Mutations in a minibinder against a Kibdelosporangium universal stress protein

The binder covered a surface of the Kibdelosporangium universal stress protein made up of a strand near the C-terminus, the helices beside it and several surrounding loops. Computation supplied every structure and every judgement of whether a mutation raised, lowered or preserved binding; nothing was measured.

Target sequence: MTAQQRIIVVGVDGSPASRAALRWALDLAATQDFQVEAVAVQRRMPAFVPATSMALLPHGTFPETPPETRAERLHAVVEATGDHRAPVIELLVTGDPVRELTQLAGPGDLLVVGSHDAFTAATALLGSVTMGCLRHARCPVVIVPAERKRASHV

Starting binder sequence, 65 residues: EFELKPDALEILSKVFSSKTVEKILERAEELYEEAEGRGLIVEIEGDDGRRYIVALNKNPIRRRR

Predicted starting complex, target first:
């Protein structure tokens, strides 16, 4: 087996933080030998909604976004991230985000996720998916901060 | 003290400049005693002035003094 190209796995959920993470990964891949995988993970909804939730039964809040729409949303995020200097593989998966992302990113790879907030304490403001990836990844994880200065993107 | 596995060090060296990697290693060493071989979470400023959080989730190779 020849040496495998290293992969940057990027978790993408459409948030500004995930877009910053993707841009960061693409900039890196433009100068280093990485292949970028933009991964959107849809949680599987529970088959049963507890009776205590019936008063709030959400007709417009579930879950089963069609695959074509998910692909379109992911592609739109990838396109909105700007010019690509490196090719991007777009992956749609269903499952637990932590499990899926940490399975895709193997020991020789890099996992990149965004932070929803500016860092004021290292892990205190990270979401549950990001914290799970930090705990379970088999490779380095880089958390890209949200933009703090909107006027300086350089 | 604390040493990254070779694969992780190689990856970080491709991601960050050598001086930033040195800062990551220094910060990880400071945290190592409390981590006891668990994952280490390092906040670091990159050359671009942005602050990153880097997680080192493998059992670090412990280097004795």

In the starting model, the binder's first helix lay across target Arg6, Trp24, Leu28, Phe34 and Leu110. Its second strand paired with the target strand through backbone hydrogen bonds, from binder Ile53 to target Ile143 and from binder Ala55 to target Val141. Each design was made from the best one so far, called the reference, and compared with it.

K58R was predicted to come out about level with the reference and was not kept. Lys58, in the loop after the binder's second strand, only grazed target Ala137, and arginine made no lasting contact. Exchanging one positive side chain for another at this peripheral site apparently mattered little.

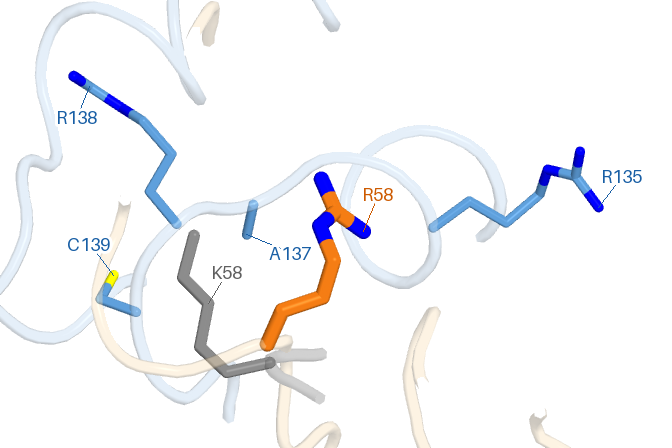
K58R is shown near target Arg135, Ala137 and Arg138, with the old side chain in gray, the new one in orange and target residues in blue. Here and below, any dashes link polar atoms that lie close in one sampled model; the text goes by what most predictions agree on, which may be fewer bonds.

Following V15Y, the complex showed weaker predicted binding, and the mutation was dropped. Val15, in the binder's first helix, had rested against target Trp24 and Leu28. With tyrosine the binder could not be placed reliably, perhaps because the ring was too bulky for this hydrophobic patch.

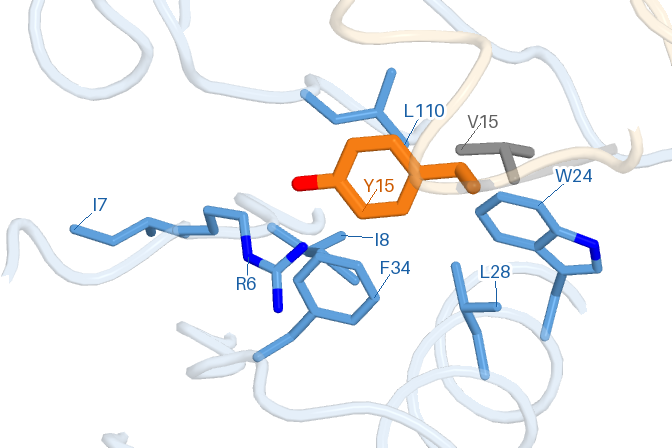
V15Y is shown with target Trp24, Leu28, Phe34 and Leu110.

R50W was expected to leave the complex about as stable as before, so the reference stood. Arg50, in the binder's second strand, had skimmed target Trp24, Val144, Pro145 and Glu147. Tryptophan lay instead along target Arg148, Lys149 and Arg150, and the binder's first helix adjusted its contacts. Leaning on these polar, probably mobile residues seemed to offer little.

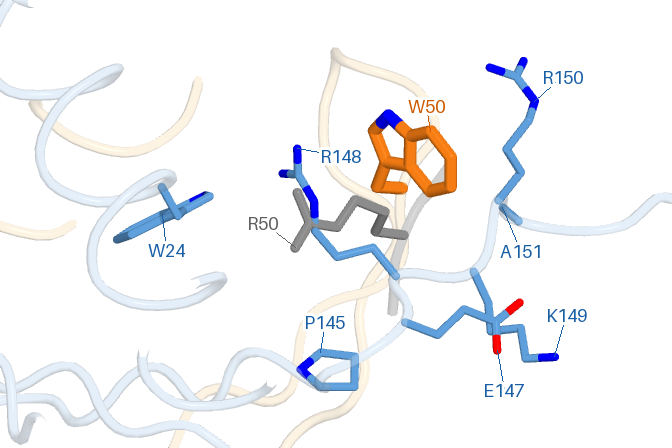
R50W is shown with target Trp24, Pro145 and Glu147 through Ala151.

E10Y/K14Y/R51Y/I53Y came out behind the reference in the prediction and was discarded. In the binder's helix, Glu10 had formed a salt bridge with target Arg6, and Lys14 had touched target Gln32 and Phe34. In its second strand, Arg51 had brushed target Phe119 and Pro145, while Ile53 sat against target Phe119 and Ile143. The design had no dependable binding mode. The loss of the salt bridge or crowding of the paired strands could have contributed, but no single tyrosine could be blamed.

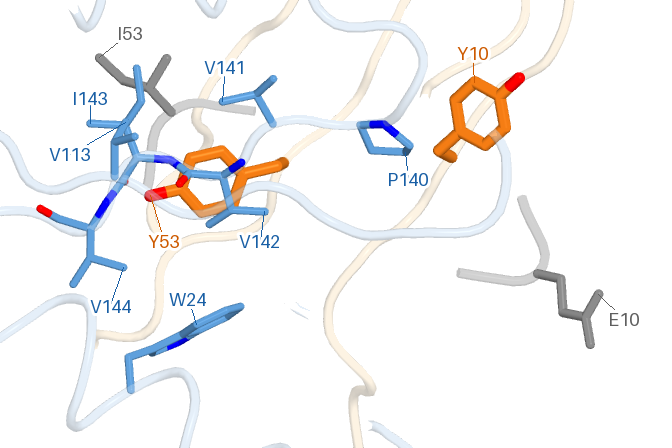
I53Y and E10Y are shown laid onto the earlier design's pose, with target Trp24 and Pro140 through Val144.

After E43P/V54N, modelled binding was impaired, and neither mutation was retained. Glu43, in the binder's first strand, had lightly touched target Phe119, and Val54, in the second, had done the same at target Val141 and Val142. The design's position on the target became uncertain. Losing such faint contacts hardly explained this, but proline and asparagine both suit strands poorly and may have disturbed the binder's sheet.

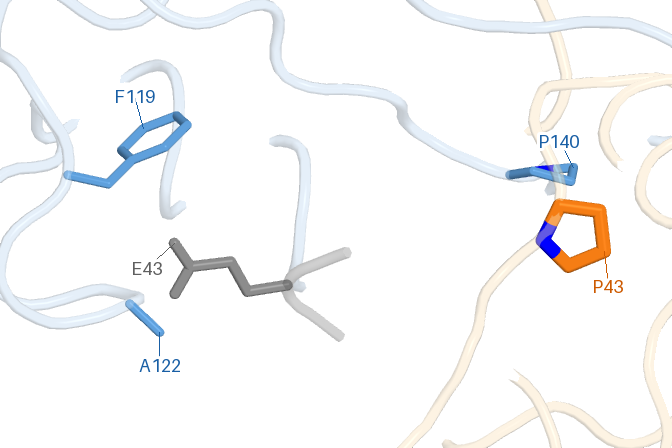
E43P is shown laid onto the earlier design's pose, with target Phe119, Ala122 and Pro140.

N57K was expected to weaken the complex and was rejected. Asn57, just past the binder's second strand, had hydrogen-bonded to the backbone of target Leu134. Lysine can also donate hydrogen bonds, but it is longer and charged, and it gave no trustworthy model of the complex.

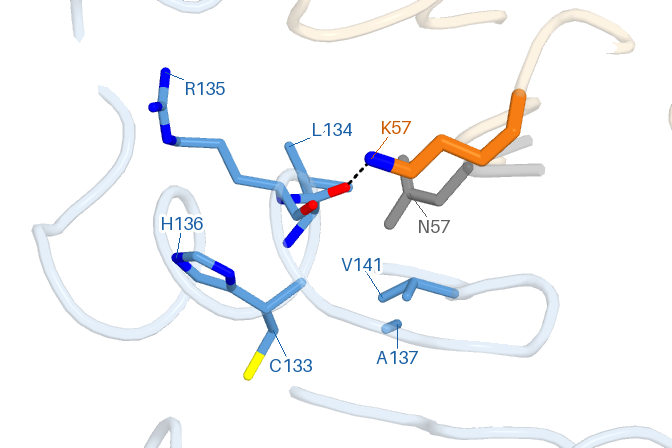
N57K is shown with target Cys133 through Ala137 and Val141.

N57I was predicted to fall behind the reference and was set aside. Isoleucine is close to asparagine in size, but its side chain could not supply the hydrogen bond to target Leu134. The binder again lacked a well-defined position, suggesting that size alone was insufficient.

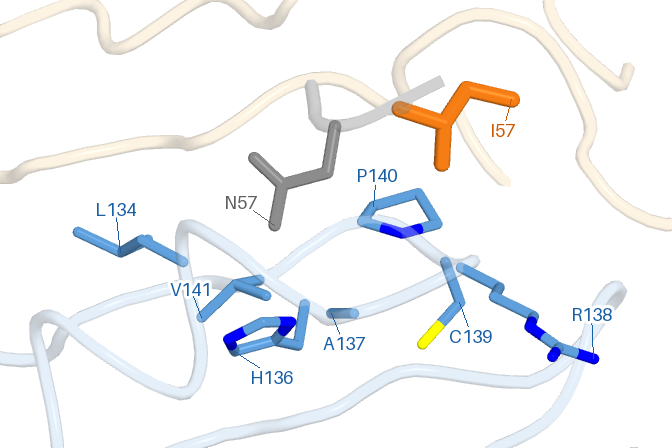
N57I is shown with target Leu134 and His136 through Val141.

With N57Y, computed binding declined, and the reference was unchanged. Tyrosine carries its hydroxyl at the end of a rigid ring, and no convincing complex emerged. Together, the substitutions at binder position 57 suggested that the backbone around target Leu134 called for a short, polar hydrogen-bond donor.

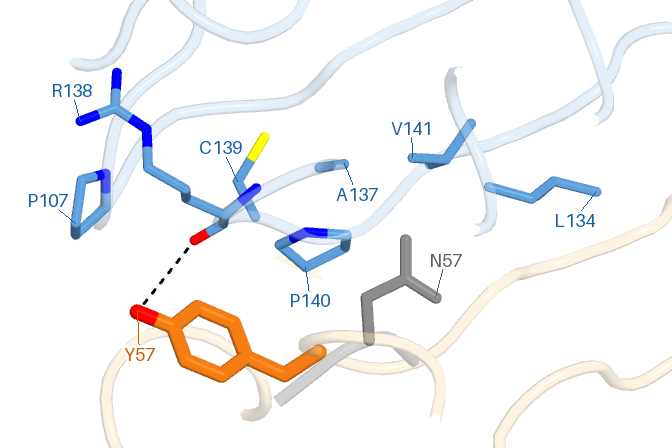
N57Y is shown with target Leu134 and Ala137 through Val141.

I11T was expected to strengthen the complex and became the reference. Ile11, in the binder's first helix, had lain against target Arg6, Gly108, Asp109, Leu110 and Pro140. Threonine kept the contact with Leu110, touched target Phe34 and hydrogen-bonded to the backbone of Gly108, which binder Asp7 now also reached. A small side chain with both a methyl and a hydroxyl probably matched this partly polar site better.

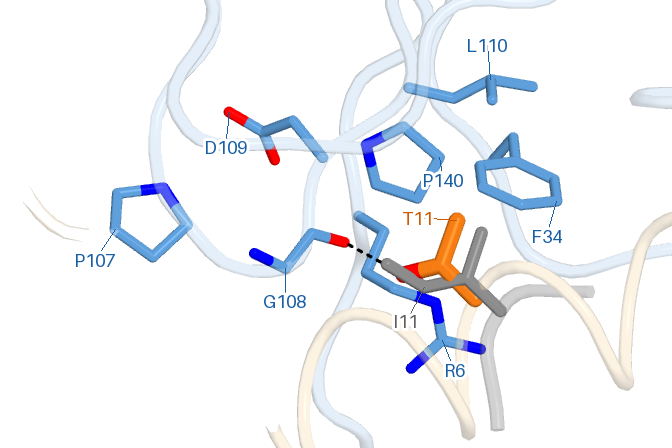
I11T is shown with target Arg6, Phe34, Gly108, Leu110 and Pro140.

P60L came out far ahead of the reference in the prediction and was carried forward. Pro60, in the binder's C-terminal loop, had made no persistent contact, whereas leucine settled against target Arg138, Cys139 and Pro140. Binder Leu56 also met Pro140, binder Glu43 met target Phe119, and binder Asn57 gained hydrogen bonding to the target backbone, although binder Thr11 left target Phe34. Leucine likely covered exposed nonpolar surface, and removing proline may have freed the loop to fit more closely.

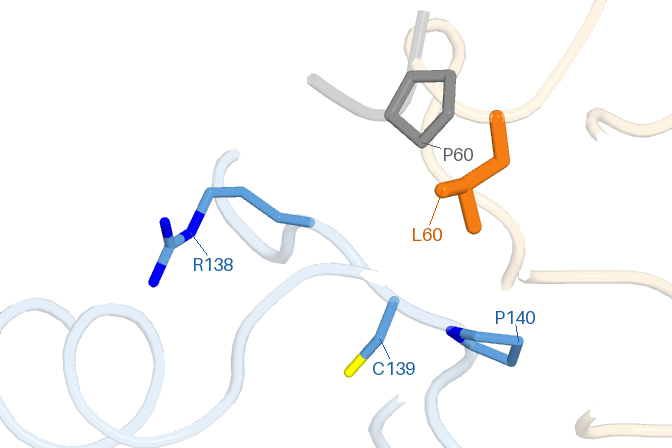
P60L is shown with target Arg138, Cys139 and Pro140.

Following T11Y, predicted binding was greatly impaired, and threonine was retained. In the reference, binder Thr11 hydrogen-bonded to target Arg6 and the Gly108 backbone while touching Leu110. Tyrosine left the binder without a reliable placement. A site that accepted isoleucine and favored threonine probably had no room for an aromatic ring.

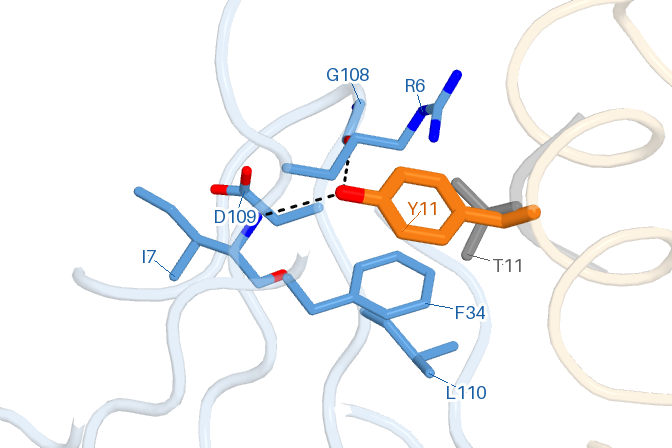
T11Y is shown with target Arg6, Phe34, Gly108, Asp109 and Leu110.

L56N/N57D was expected to weaken the complex greatly and was discarded. At the end of the binder's second strand, asparagine lost the contact that Leu56 had made with target Pro140. Binder Asn57 had hydrogen-bonded to the backbone of target Leu134 and Arg135, but aspartate, which lacks the amide donor, only brushed them. Both losses plausibly mattered, though their shares could not be separated.

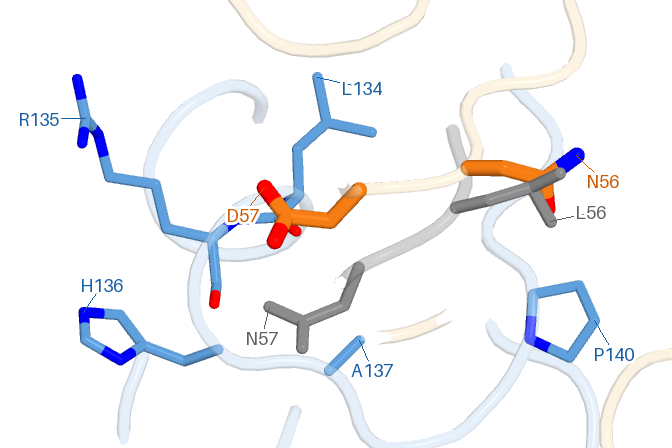
N57D and L56N are shown with target Leu134 through Ala137 and Pro140.

E43H/N59R was predicted to finish ahead of the reference and replaced it. In the binder's first strand, histidine gave up the contact of Glu43 with target Phe119 and grazed target Thr123. In the binder's C-terminal loop, Asn59 had been disengaged, while arginine lay against target Arg138. The long side chain may have added useful contact despite the like charges, but neither mutation was examined alone.

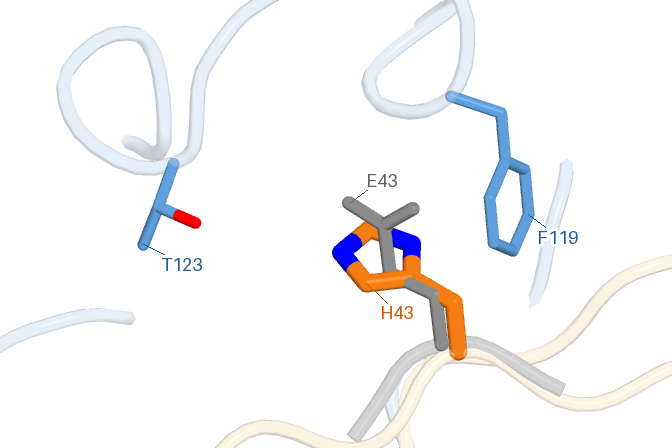
E43H is shown with target Phe119 and Thr123.

After Y52F, the complex showed poorer predicted binding, and the design was not adopted. Tyr52, in the binder's second strand, had touched target Trp24 and Pro145 and hydrogen-bonded to Trp24. Phenylalanine kept both nonpolar contacts and added target Val144, but lost the hydrogen bond. The hydroxyl therefore seemed useful in this background.

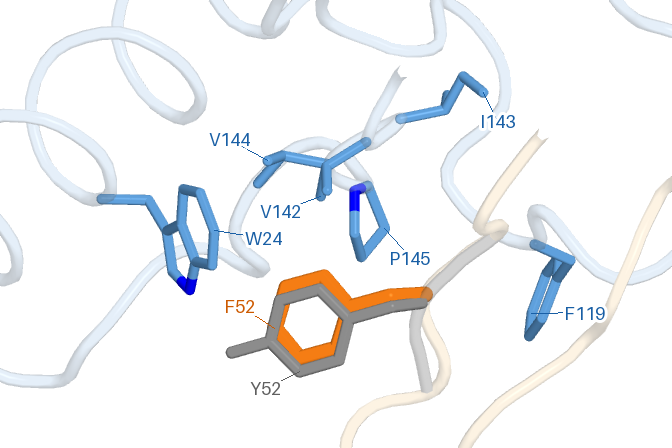
Y52F is shown with target Trp24, Phe119 and Val142 through Pro145.

E45L/R50E/I53V/N57D was expected to weaken the complex, and the reference stood. Position 45, in the binder's first strand, had no stable contact with either residue. Binder Glu50 traded the arginine's hydrogen bond to the target Pro145 backbone for a salt bridge with target Arg148. Binder Val53 preserved the pairing with target Ile143 and touched target Phe119. Binder Asp57 lost the hydrogen bond to the target Arg135 backbone, and binder Arg59 left target Arg138. The decline fitted the other replacements of Asn57, though it could not be assigned to that mutation alone.

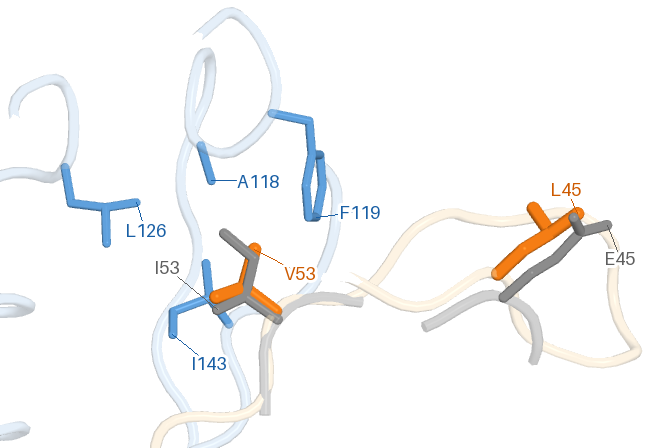
I53V and E45L are shown with target Ala118, Phe119, Leu126 and Ile143.

K14R/V15A came out about level with the reference in the prediction and was not kept. In the binder's helix, arginine retained the contacts of Lys14 with target Arg6 and Phe34 and added Gln32, but brought its charge close to that of Arg6. Alanine only skimmed target Trp24, Leu28 and Leu110, where Val15 had sat firmly. Meanwhile, binder Phe16 reached target Trp24 and binder Tyr52 reached target Val144, so gains and losses may have cancelled.

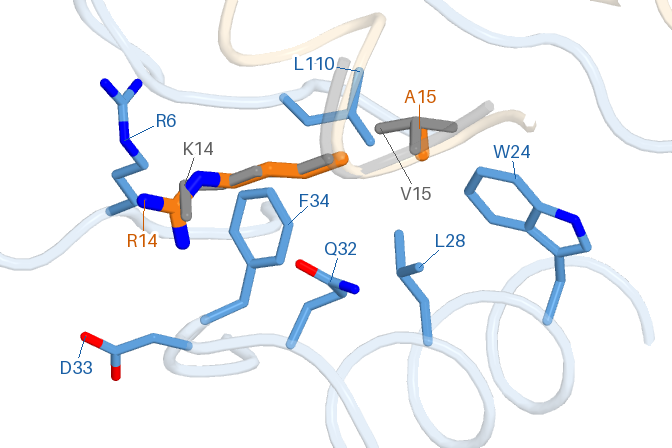
K14R and V15A are shown with target Arg6, Trp24, Leu28, Gln32, Phe34 and Leu110.

Following V15A/G39P/I41L/Y52F, predicted binding improved, and all four mutations were kept. Binder Ala15 touched target Phe34 in place of Trp24, Leu28 and Leu110. In the loop before the binder's first strand, proline met target Leu134 and Arg135, where Gly39 had made no regular contact. Binder Leu41 only grazed Leu134, whereas isoleucine had rested on it and on target Thr123. Binder Phe52 lay against target Trp24 and Val142, without the hydrogen bond. Elsewhere, binder Phe16 reached Trp24, binder Arg50 formed a salt bridge with target Asp27, and binder Asp7 moved from target Gly108 to Pro107. Since Y52F alone had been unfavorable, the other mutations probably offset its cost or changed its surroundings. Pro39 was a plausible contributor but was never isolated.

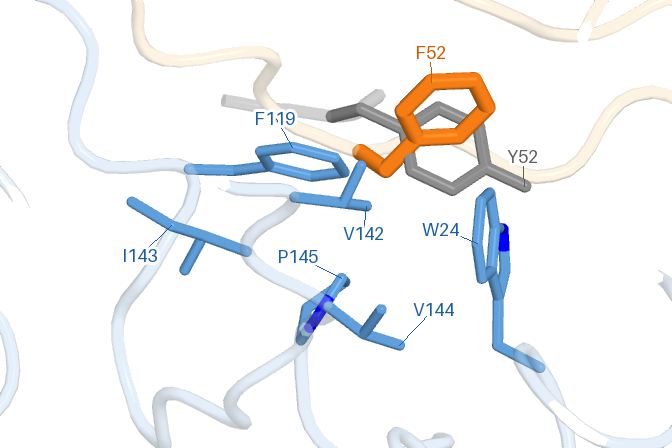
Y52F is shown with target Trp24, Phe119 and Val142 through Pro145.

This design, carrying I11T/V15A/G39P/I41L/E43H/Y52F/N59R/P60L, was the best overall. It was predicted to bind far better than the starting binder, and its interface was modelled with confidence.

Final binder sequence: EFELKPDALETLSKAFSSKTVEKILERAEELYEEAEGRPLLVHIEGDDGRRFIVALNKRLIRRRR

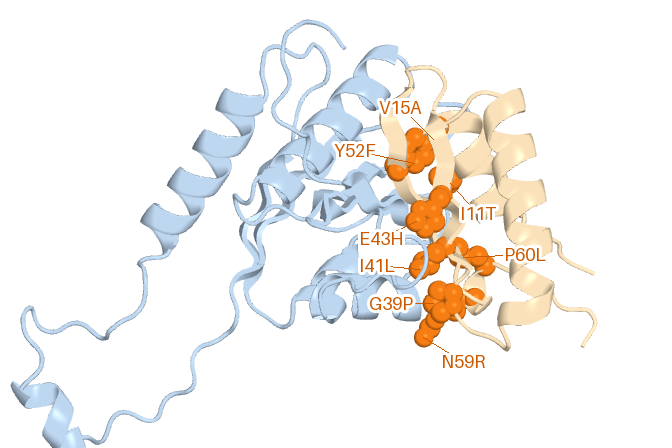
The whole final complex is shown with the target in pale blue, the binder in pale orange and the side chains that differ from the start as orange spheres.

The predictions favored a binder whose strand paired with target Val141 and Ile143 through positions 55 and 53, followed by asparagine at 57 to hydrogen-bond to the target backbone around Leu134. The clearest gains came from leucine at binder position 60, against target Arg138 through Pro140, and threonine at 11, beside target Arg6 and Gly108. The best design also kept Leu56 on target Pro140, Glu10 paired with target Arg6, a small nonpolar residue at 15, and an aromatic ring at 52 against target Trp24, where tyrosine was preferred in the only direct comparison. Binder Pro39, His43 and Arg59 were supported only in combination with other mutations. The predictions argued against tyrosine at binder positions 11 and 15, against every replacement tried for Asn57 and, less certainly, against residues that disrupt the binder's strands.